# Reshaping a nanobody interface against an Acetobacter antirepressor domain protein

The target was an antirepressor protein C-terminal domain-containing protein from Acetobacter, possibly just one domain of it: MPLSQFTRAAHANGFIFKQNGKWNAYSDKVKAGYCYVKFHPYRDRDGDERFSPQVFFTPKGITRLVKITGQH

The starting binder was a nanobody, numbered here sequentially rather than by an antibody scheme: QVQLQESGGGLVQAGGSLRLSCAASGRTSILQFMGWFRQAPGKEREFVTAIALFTDLTNYADSVKGRFTISRDNAKNTAYLQMNSLKPEDTAVYYCAGGTGVFSRKASDYDYWGQGTQVTVSS

In silico complex, binder last:
């Protein structure tokens, strides 16, 4: 499954949502072991430290999404 | 829509302790982090501490490090602030805040806010 198709499927099936241009994971999908979120530090233009989210899918989450979409 | 409700504020003597709670309800599945800001009369609202809900990432203002501890109970959708060794300078209205995006010390990165709970530390 292409990455863009996977991202669209994950969004459509309630795994991830977009906030201020960044993907985050729904907590029920994190609790179920399908996803996790890592925060990456950066400094903004004012010099303040901020942490940008990045969503990762577990093998369990990938398998679940593939089953939902019917792709093998 | 997420609703946040603080509790546990009150009057305490300097050197004392107090524990604040913030319960989240509504669409809590979008929350990624929760934290606390405070505002004393005549002062700007300032960051106190925050915790990411599904990692070990915490952030503390320098003025509270070693005295305050933030924690969470994800089953209850609740964040806790344990405040020890309280000083008169800690007197403020404490606001619970929640966010869904970039985790930071900036109030503008927090999308949901409680009504505030008063903490008063007498000398």

The site spanned the target's strands and an adjoining helix. The binder's CDR1 lay against target Phe17, Asn24 and Tyr26, while CDR2 covered target Val30, Phe39 and Phe51. CDR3 paired with the backbone of target Phe51 and reached a charged patch formed by Asp44, Asp46, Asp48 and Arg50.

Nothing was measured in the lab; every structure and effect described here was computed.

## Step 1: S29R/T55A/D111N

Binder Ser29 shared a main-chain hydrogen bond with target Ser27, Thr55 grazed target Val37, and Asp111 had no consistent partner. For the S29R/T55A/D111N variant, predicted binding improved, and it became the running best.

Arg29 kept the main-chain bond, lay against target Tyr26, hydrogen-bonded to the Gly14 backbone and formed a salt bridge with Asp28, despite the nearby positive charge of target Lys29. Ala55 met target Phe39, while Asn111 stayed unengaged. The arginine's reach offers a plausible explanation, though no change was isolated.

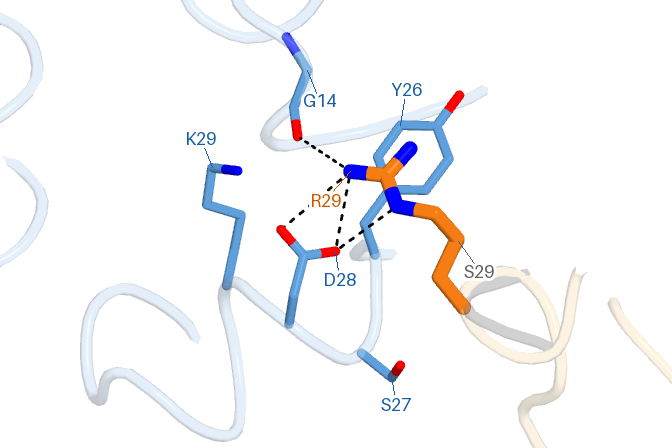
S29R, with the old side chain in gray, the new one in orange, and target Gly14, Tyr26, Ser27, Asp28 and Lys29 in blue. Throughout, dashed lines are the polar contacts of just the one model drawn; only those that persist from model to model count as bonds in the text.

## Step 2: I30R/A55F/S104W

Binder Ile30 rested on target Phe17 and Tyr26, Ala55 on target Phe39, and Ser104 on target Arg50. With I30R/A55F/S104W, the complex was predicted to be far looser than with the running best, and the changes were dropped.

The binder could not be placed reliably, leaving no contacts to interpret. Charge on an aromatic patch or extra bulk at the other positions could have been responsible.

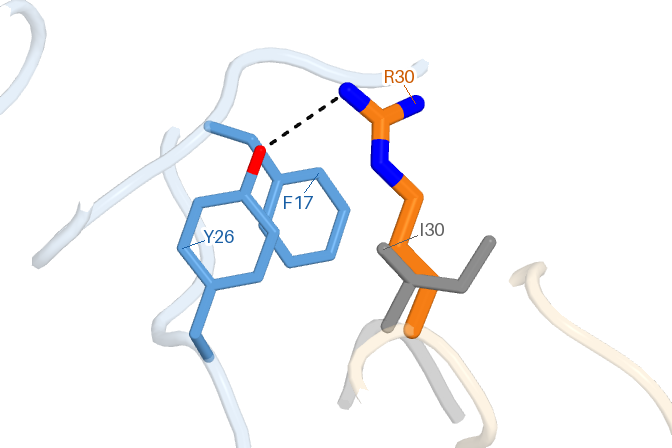
I30R beside target Phe17 and Tyr26.

## Step 3: A52Y/F103I/K106D

Binder Ala52 touched target Phe39, Phe103 touched target Phe39 and Phe51, and Lys106 paired with target Asp44, Asp46 and Asp48. The computed effect of A52Y/F103I/K106D on binding was strongly negative, so the running best stood.

Again, no trustworthy arrangement emerged. An aspartate facing the target's acidic cluster should be repelled, although the other changes may also have hurt.

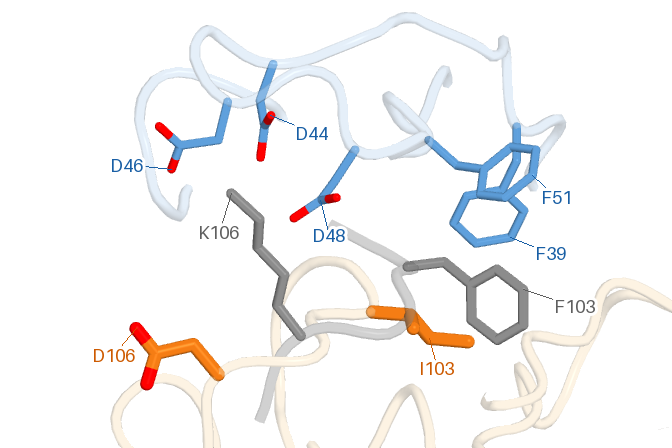
F103I/K106D with target Phe39, Asp44, Asp46, Asp48 and Phe51.

## Step 4: F54I/G101E

In CDR2, Phe54 leaned on the target helix at Ser27, Val30 and Lys31. In CDR3, Gly101 skimmed target Gln19, Asn24, Phe39 and Pro53. Due to F54I/G101E, the modelled interaction was severely undermined, and neither change was kept.

Ile54 reached target Ser27, Val30 and Val37. Glu101 hydrogen-bonded to target Asn20, while binder Thr100 lost its packing against target Gln19. A side chain where glycine had been may have displaced the loop.

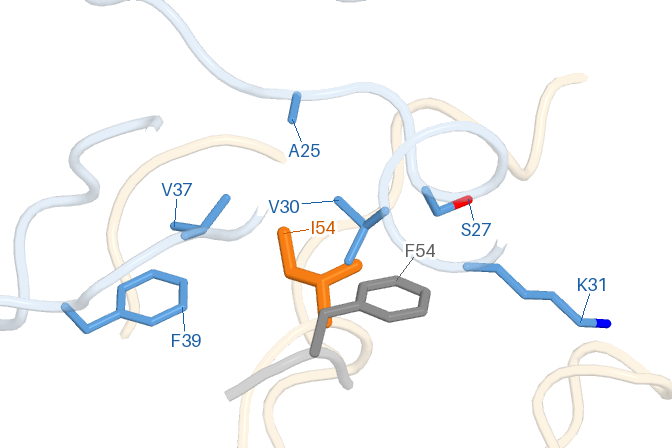
F54I near target Ser27, Val30, Lys31 and Val37.

## Step 5: I30V/G101E

The same glycine replacement came with a shortening of binder Ile30, the partner of target Phe17 and Tyr26. The I30V/G101E variant was predicted to be a weaker binder than the running best and was set aside.

Val30 retained both aromatic partners, and Glu101 lodged against target Asn20, Lys22 and Pro53. Glutamate had now featured in two losses, suggesting that glycine suited this position better, though it was never changed alone.

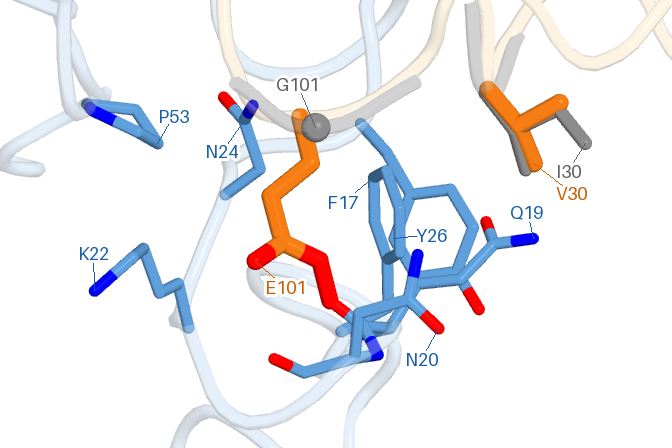
I30V/G101E among target Phe17, Asn20, Lys22, Tyr26 and Pro53.

## Step 6: F54Y/S104R

Binder Phe54 sat on the target helix, and Ser104 beside target Arg50. For the F54Y/S104R variant, predicted binding deteriorated sharply, leaving the running best in place.

Tyr54 touched the same helix residues, whereas Arg104 brought a positive charge close to target Arg50. Repulsion is the simplest reading, but a cost from the tyrosine hydroxyl cannot be excluded.

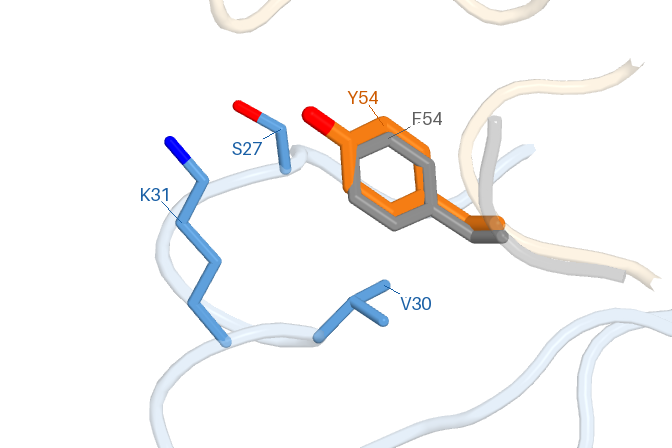
F54Y against target Ser27, Val30 and Lys31.

## Step 7: Q32L/T100G

Binder Gln32 touched target Asn24 and hydrogen-bonded to the Ala25 backbone, while Thr100 bonded to target Gln19. The complex bearing Q32L/T100G was expected to be about as tight as with the running best, and the pair was not adopted.

Both side-chain hydrogen bonds disappeared. However, Leu32 reached target Phe17, binder Val102 met target Lys22, and binder Asn111 bonded to target Gln19, which may have balanced the losses.

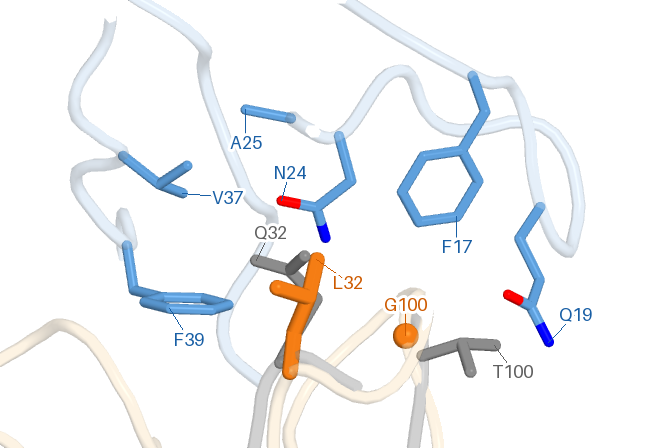
Q32L/T100G with target Phe17, Gln19, Asn24 and Ala25.

## Step 8: R29N/Q32I/F54L

Binder Arg29 held the salt bridge to target Asp28, Gln32 bonded to target Ala25, and Phe54 covered the helix. The predicted effect of R29N/Q32I/F54L on binding was roughly neutral, and the running best stayed.

Asn29 kept the main-chain pairing and hydrogen-bonded to target Asp28. Ile32 contacted target Phe17, Asn24 and Phe39, and Leu54 still covered target Ser27 and Val30. In this combination, neither the salt bridge nor the aromatic ring seemed essential.

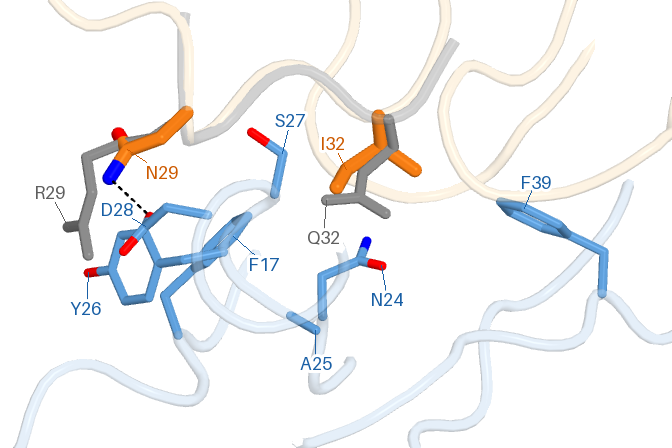
R29N/Q32I with target Phe17, Asn24, Tyr26, Ser27, Asp28 and Phe39.

## Step 9: I30N/V102P

Binder Ile30 occupied the target's Phe17 and Tyr26 patch, and Val102 lay along target Arg50. With I30N/V102P, the computed interaction was badly undermined, and the variant was discarded.

Both new residues kept those neighbours, though binder Thr100 no longer nestled against target Gln19. The contacts explain little of so large a loss. A polar amide may suit the aromatic patch poorly, and proline may strain CDR3.

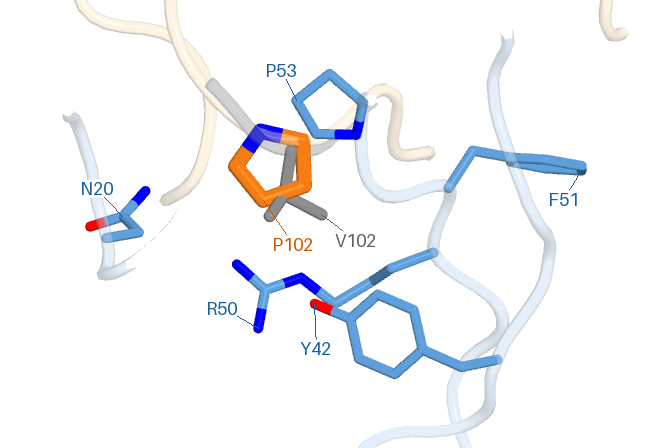
V102P near target Tyr42, Arg50, Phe51 and Pro53.

## Step 10: L57M/T100V/V102Q

Binder Leu57 spanned target Phe39 and Phe51, Thr100 bonded to target Gln19, and Val102 touched target Arg50. The L57M/T100V/V102Q variant was modelled as a weaker binder than the running best and went no further.

Met57 kept both phenylalanine contacts, Val100 gave up the side-chain hydrogen bond, and Gln102 shifted to target Tyr42 and Phe51. Binder Lys106 also came near the like charge of target Arg50. CDR3 may have fitted less well, but no single cause was clear.

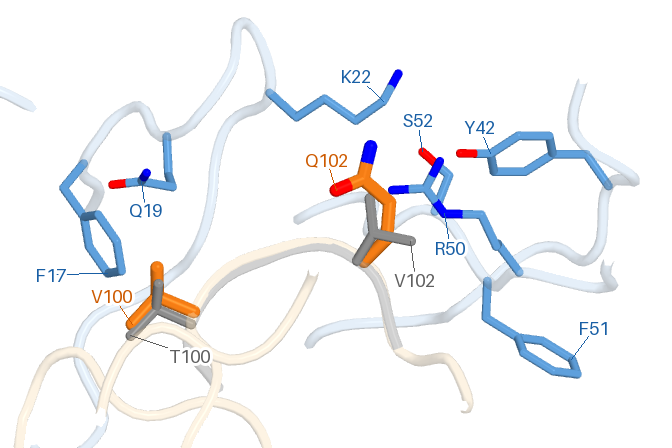
T100V/V102Q with target Gln19, Tyr42, Arg50 and Phe51.

## Step 11: F54L/F103M

Binder Phe54 contacted target Ser27, Val30 and Lys31, while Phe103 sat against target Phe39 and Phe51. For the F54L/F103M variant, predicted binding improved, making it the running best.

Leu54 exchanged target Lys31 for Val37, and Met103 retained target Phe39 and the main-chain bond to Phe51. Binder Thr100 lost its hydrogen bonds, but Gly101 took over the backbone bond to target Asn24, and Val102 gained target Lys22. Slimmer, more flexible hydrophobic side chains may have let the loops settle. Leu54 had also appeared in neutral step 8, so the division of credit remained uncertain.

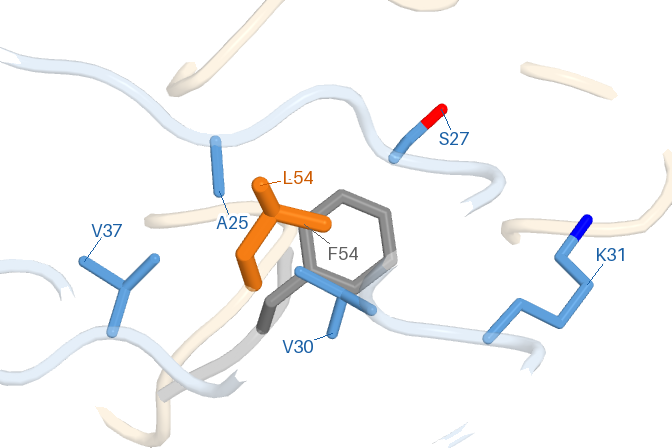
F54L beside target Ser27, Val30, Lys31 and Val37.

## Step 12: T100I/D109S

Binder Thr100 now rested on target Phe17 and Gln19, and Asp109 formed a salt bridge with target Arg50. The complex bearing T100I/D109S was predicted to be tighter than with the running best, and both changes were carried forward.

Ile100 kept the same partners, while Ser109 only brushed target Arg50. With threonine's hydroxyl no longer bonded to the target, a larger nonpolar group plausibly suited target Phe17 better, although the serine's contribution was not separated.

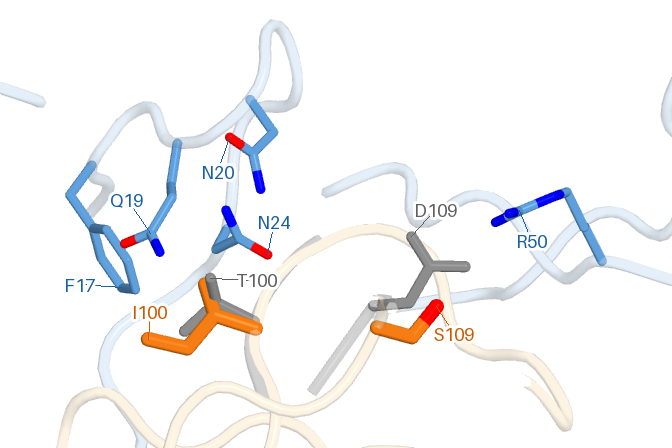
T100I/D109S with target Phe17, Gln19 and Arg50.

## Step 13: L57Y/M103V

Binder Leu57 bridged target Phe39 and Phe51, and Met103 was by now held mainly by its backbone bond to the latter. The expected effect of L57Y/M103V on binding was strongly negative, so both were rejected.

Tyr57 lost target Phe39, while Val103 kept the backbone bond and touched target Phe51. Binder Ile100 parted from target Phe17, and Gly101 lost its bond to target Asn24. The bulky ring or the branched valine may have unseated CDR3.

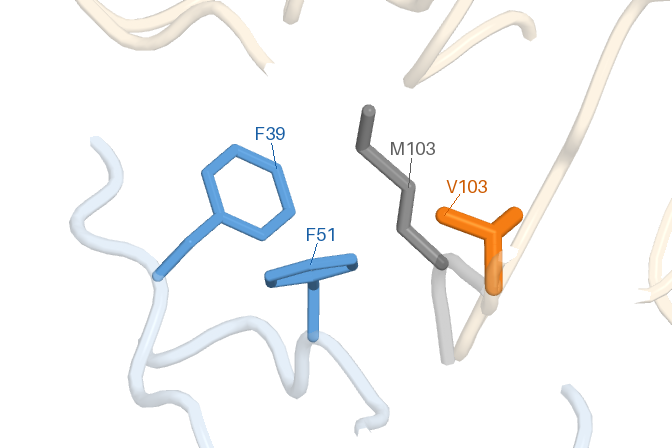
M103V beside target Phe39 and Phe51.

## Step 14: R27Y/R29L/K106R

Binder Arg27 grazed target Tyr26, Arg29 paired with target Asp28, and Lys106 with target Asp46 and Asp48. Under R27Y/R29L/K106R, the predicted interaction was essentially undisturbed, and the running best was retained.

Leu29 lost the salt bridge and its contact with target Tyr26, but kept the main-chain bond. Tyr27 settled against that target ring, perhaps compensating. Arg106 kept the lysine's acidic partners, as expected if charge matters most there.

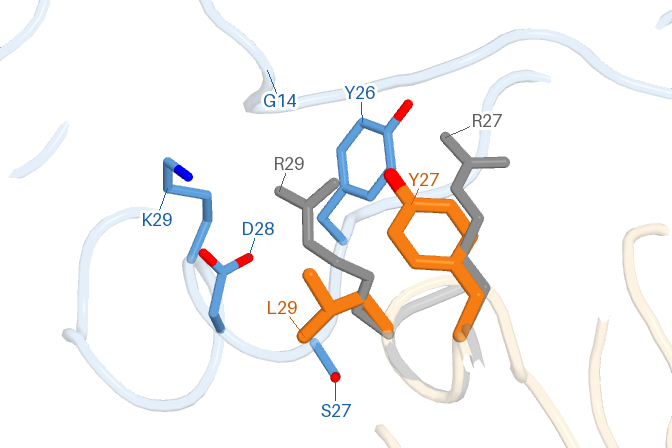
R27Y/R29L with target Tyr26, Ser27 and Asp28.

## Step 15: R29L/M103Y

Binder Arg29 engaged target Tyr26 and Asp28, and Met103 paired with the target Phe51 backbone. The R29L/M103Y variant was computed to be a weaker binder than the running best and was not kept.

Tyr103 contacted target Phe39 and Phe51, much as phenylalanine had. Leu29 again left target Tyr26, this time without binder Tyr27 to cover it. Either that loss or the return of a rigid ring at 103 could explain the decline.

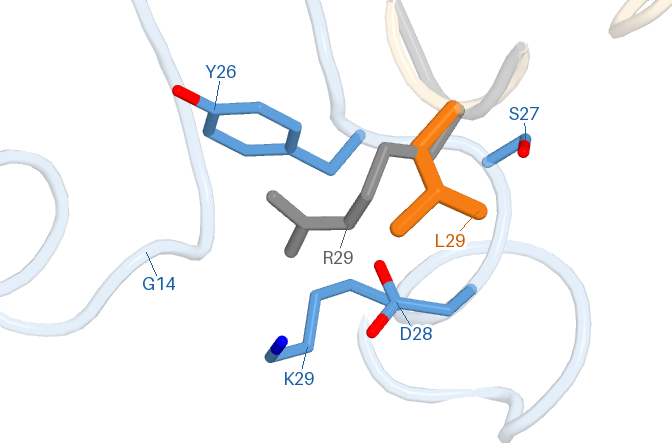
R29L near target Tyr26, Ser27, Asp28 and Lys29.

## Step 16: T28N/Q32I/K106N

Binder Thr28 skimmed target Ser27, Gln32 engaged target Asn24 and Ala25, and Lys106 held target Asp46 and Asp48. For the T28N/Q32I/K106N variant, predicted binding deteriorated greatly, and the running best stood.

Asn28 found no stable partner, Ile32 moved to target Phe39 and Pro53, and Asn106 could form no salt bridges. Losing the charge probably mattered, but binder Ile100 and Gly101 also lost their respective holds on target Phe17 and Asn24.

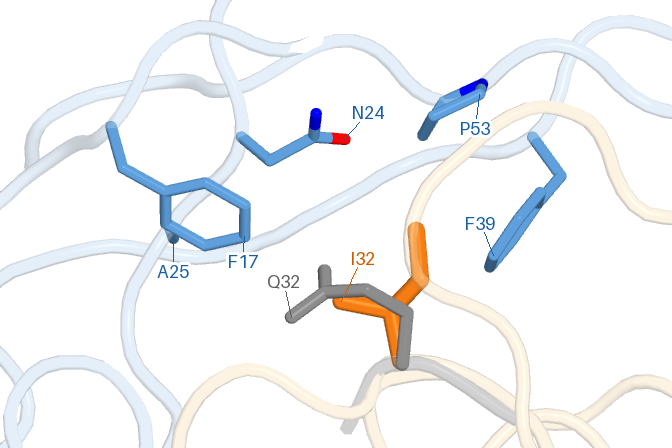
Q32I among target Phe17, Asn24, Ala25, Phe39 and Pro53.

## Step 17: Q32L/V102P

Binder Gln32 bonded to the target Ala25 backbone, and Val102 nestled among target Lys22, Tyr42 and Arg50. The complex bearing Q32L/V102P was predicted to be far looser than with the running best, and the pair was dropped.

Leu32 touched target Asn24 and Pro53, while Pro102 made only glancing contacts. Binder Ile100 again left target Phe17, and Gly101 lost its bond. Proline is the likelier culprit given step 9, although Leu32 had been tolerated only alongside Gly100.

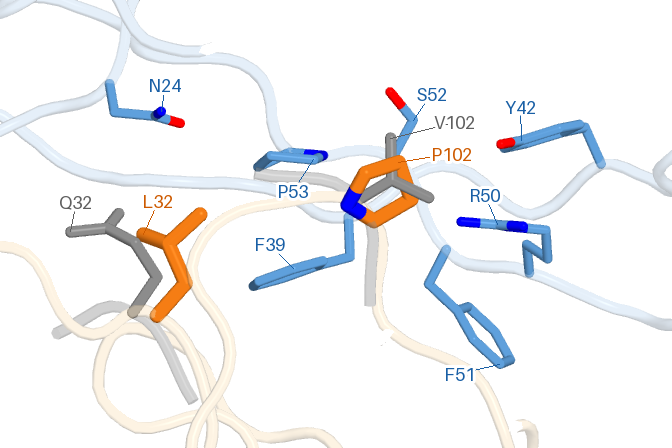
Q32L/V102P with target Asn24, Tyr42, Arg50 and Pro53.

## The final design and what the target wants

The best design came from step 12, carried S29R/F54L/T55A/T100I/F103M/D109S/D111N, and was predicted to bind far better than the start, with a confidently modelled interface.

Final sequence: QVQLQESGGGLVQAGGSLRLSCAASGRTRILQFMGWFRQAPGKEREFVTAIALLADLTNYADSVKGRFTISRDNAKNTAYLQMNSLKPEDTAVYYCAGGIGVMSRKASSYNYWGQGTQVTVSS

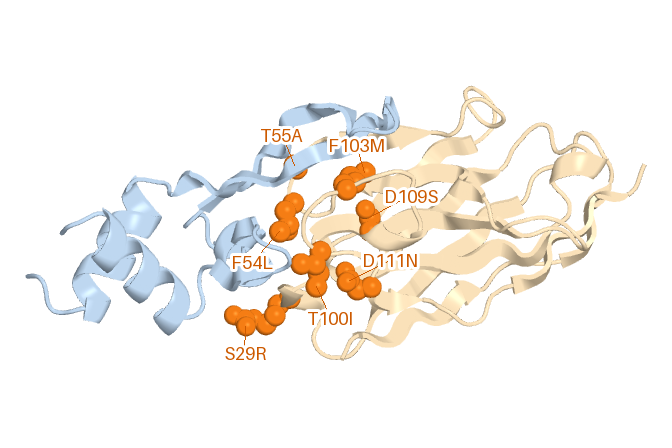
The whole final complex, with the target in pale blue, the binder in pale orange, and side chains that differ from the start as orange spheres.

The predictions favor a binder that pairs its backbone with the target at both ends of the site, from position 29 to target Ser27 and from 103 to target Phe51. Between these anchors, they favor mostly aliphatic side chains: Ile30 and Ile100 on target Phe17, Leu54 on target Val30 and Val37, Leu57 across target Phe39 and Phe51, and a flexible Met103. Small alanines at binder positions 52 and 55 complete the cover of target Phe39.

They also favor lysine or arginine at binder position 106, facing target Asp46 and Asp48. Binder Arg29 and Gln32 fitted well but were replaceable in some combinations, and the salt bridge from Asp109 appeared dispensable.

The changes to avoid are inferred from combinations, so each remains tentative. On the binder, the predictions argue against polar residues at 30, glutamate at 101, proline at 102, positive charge at 104, loss of positive charge at 106, and large rings at 52, 55 or 57.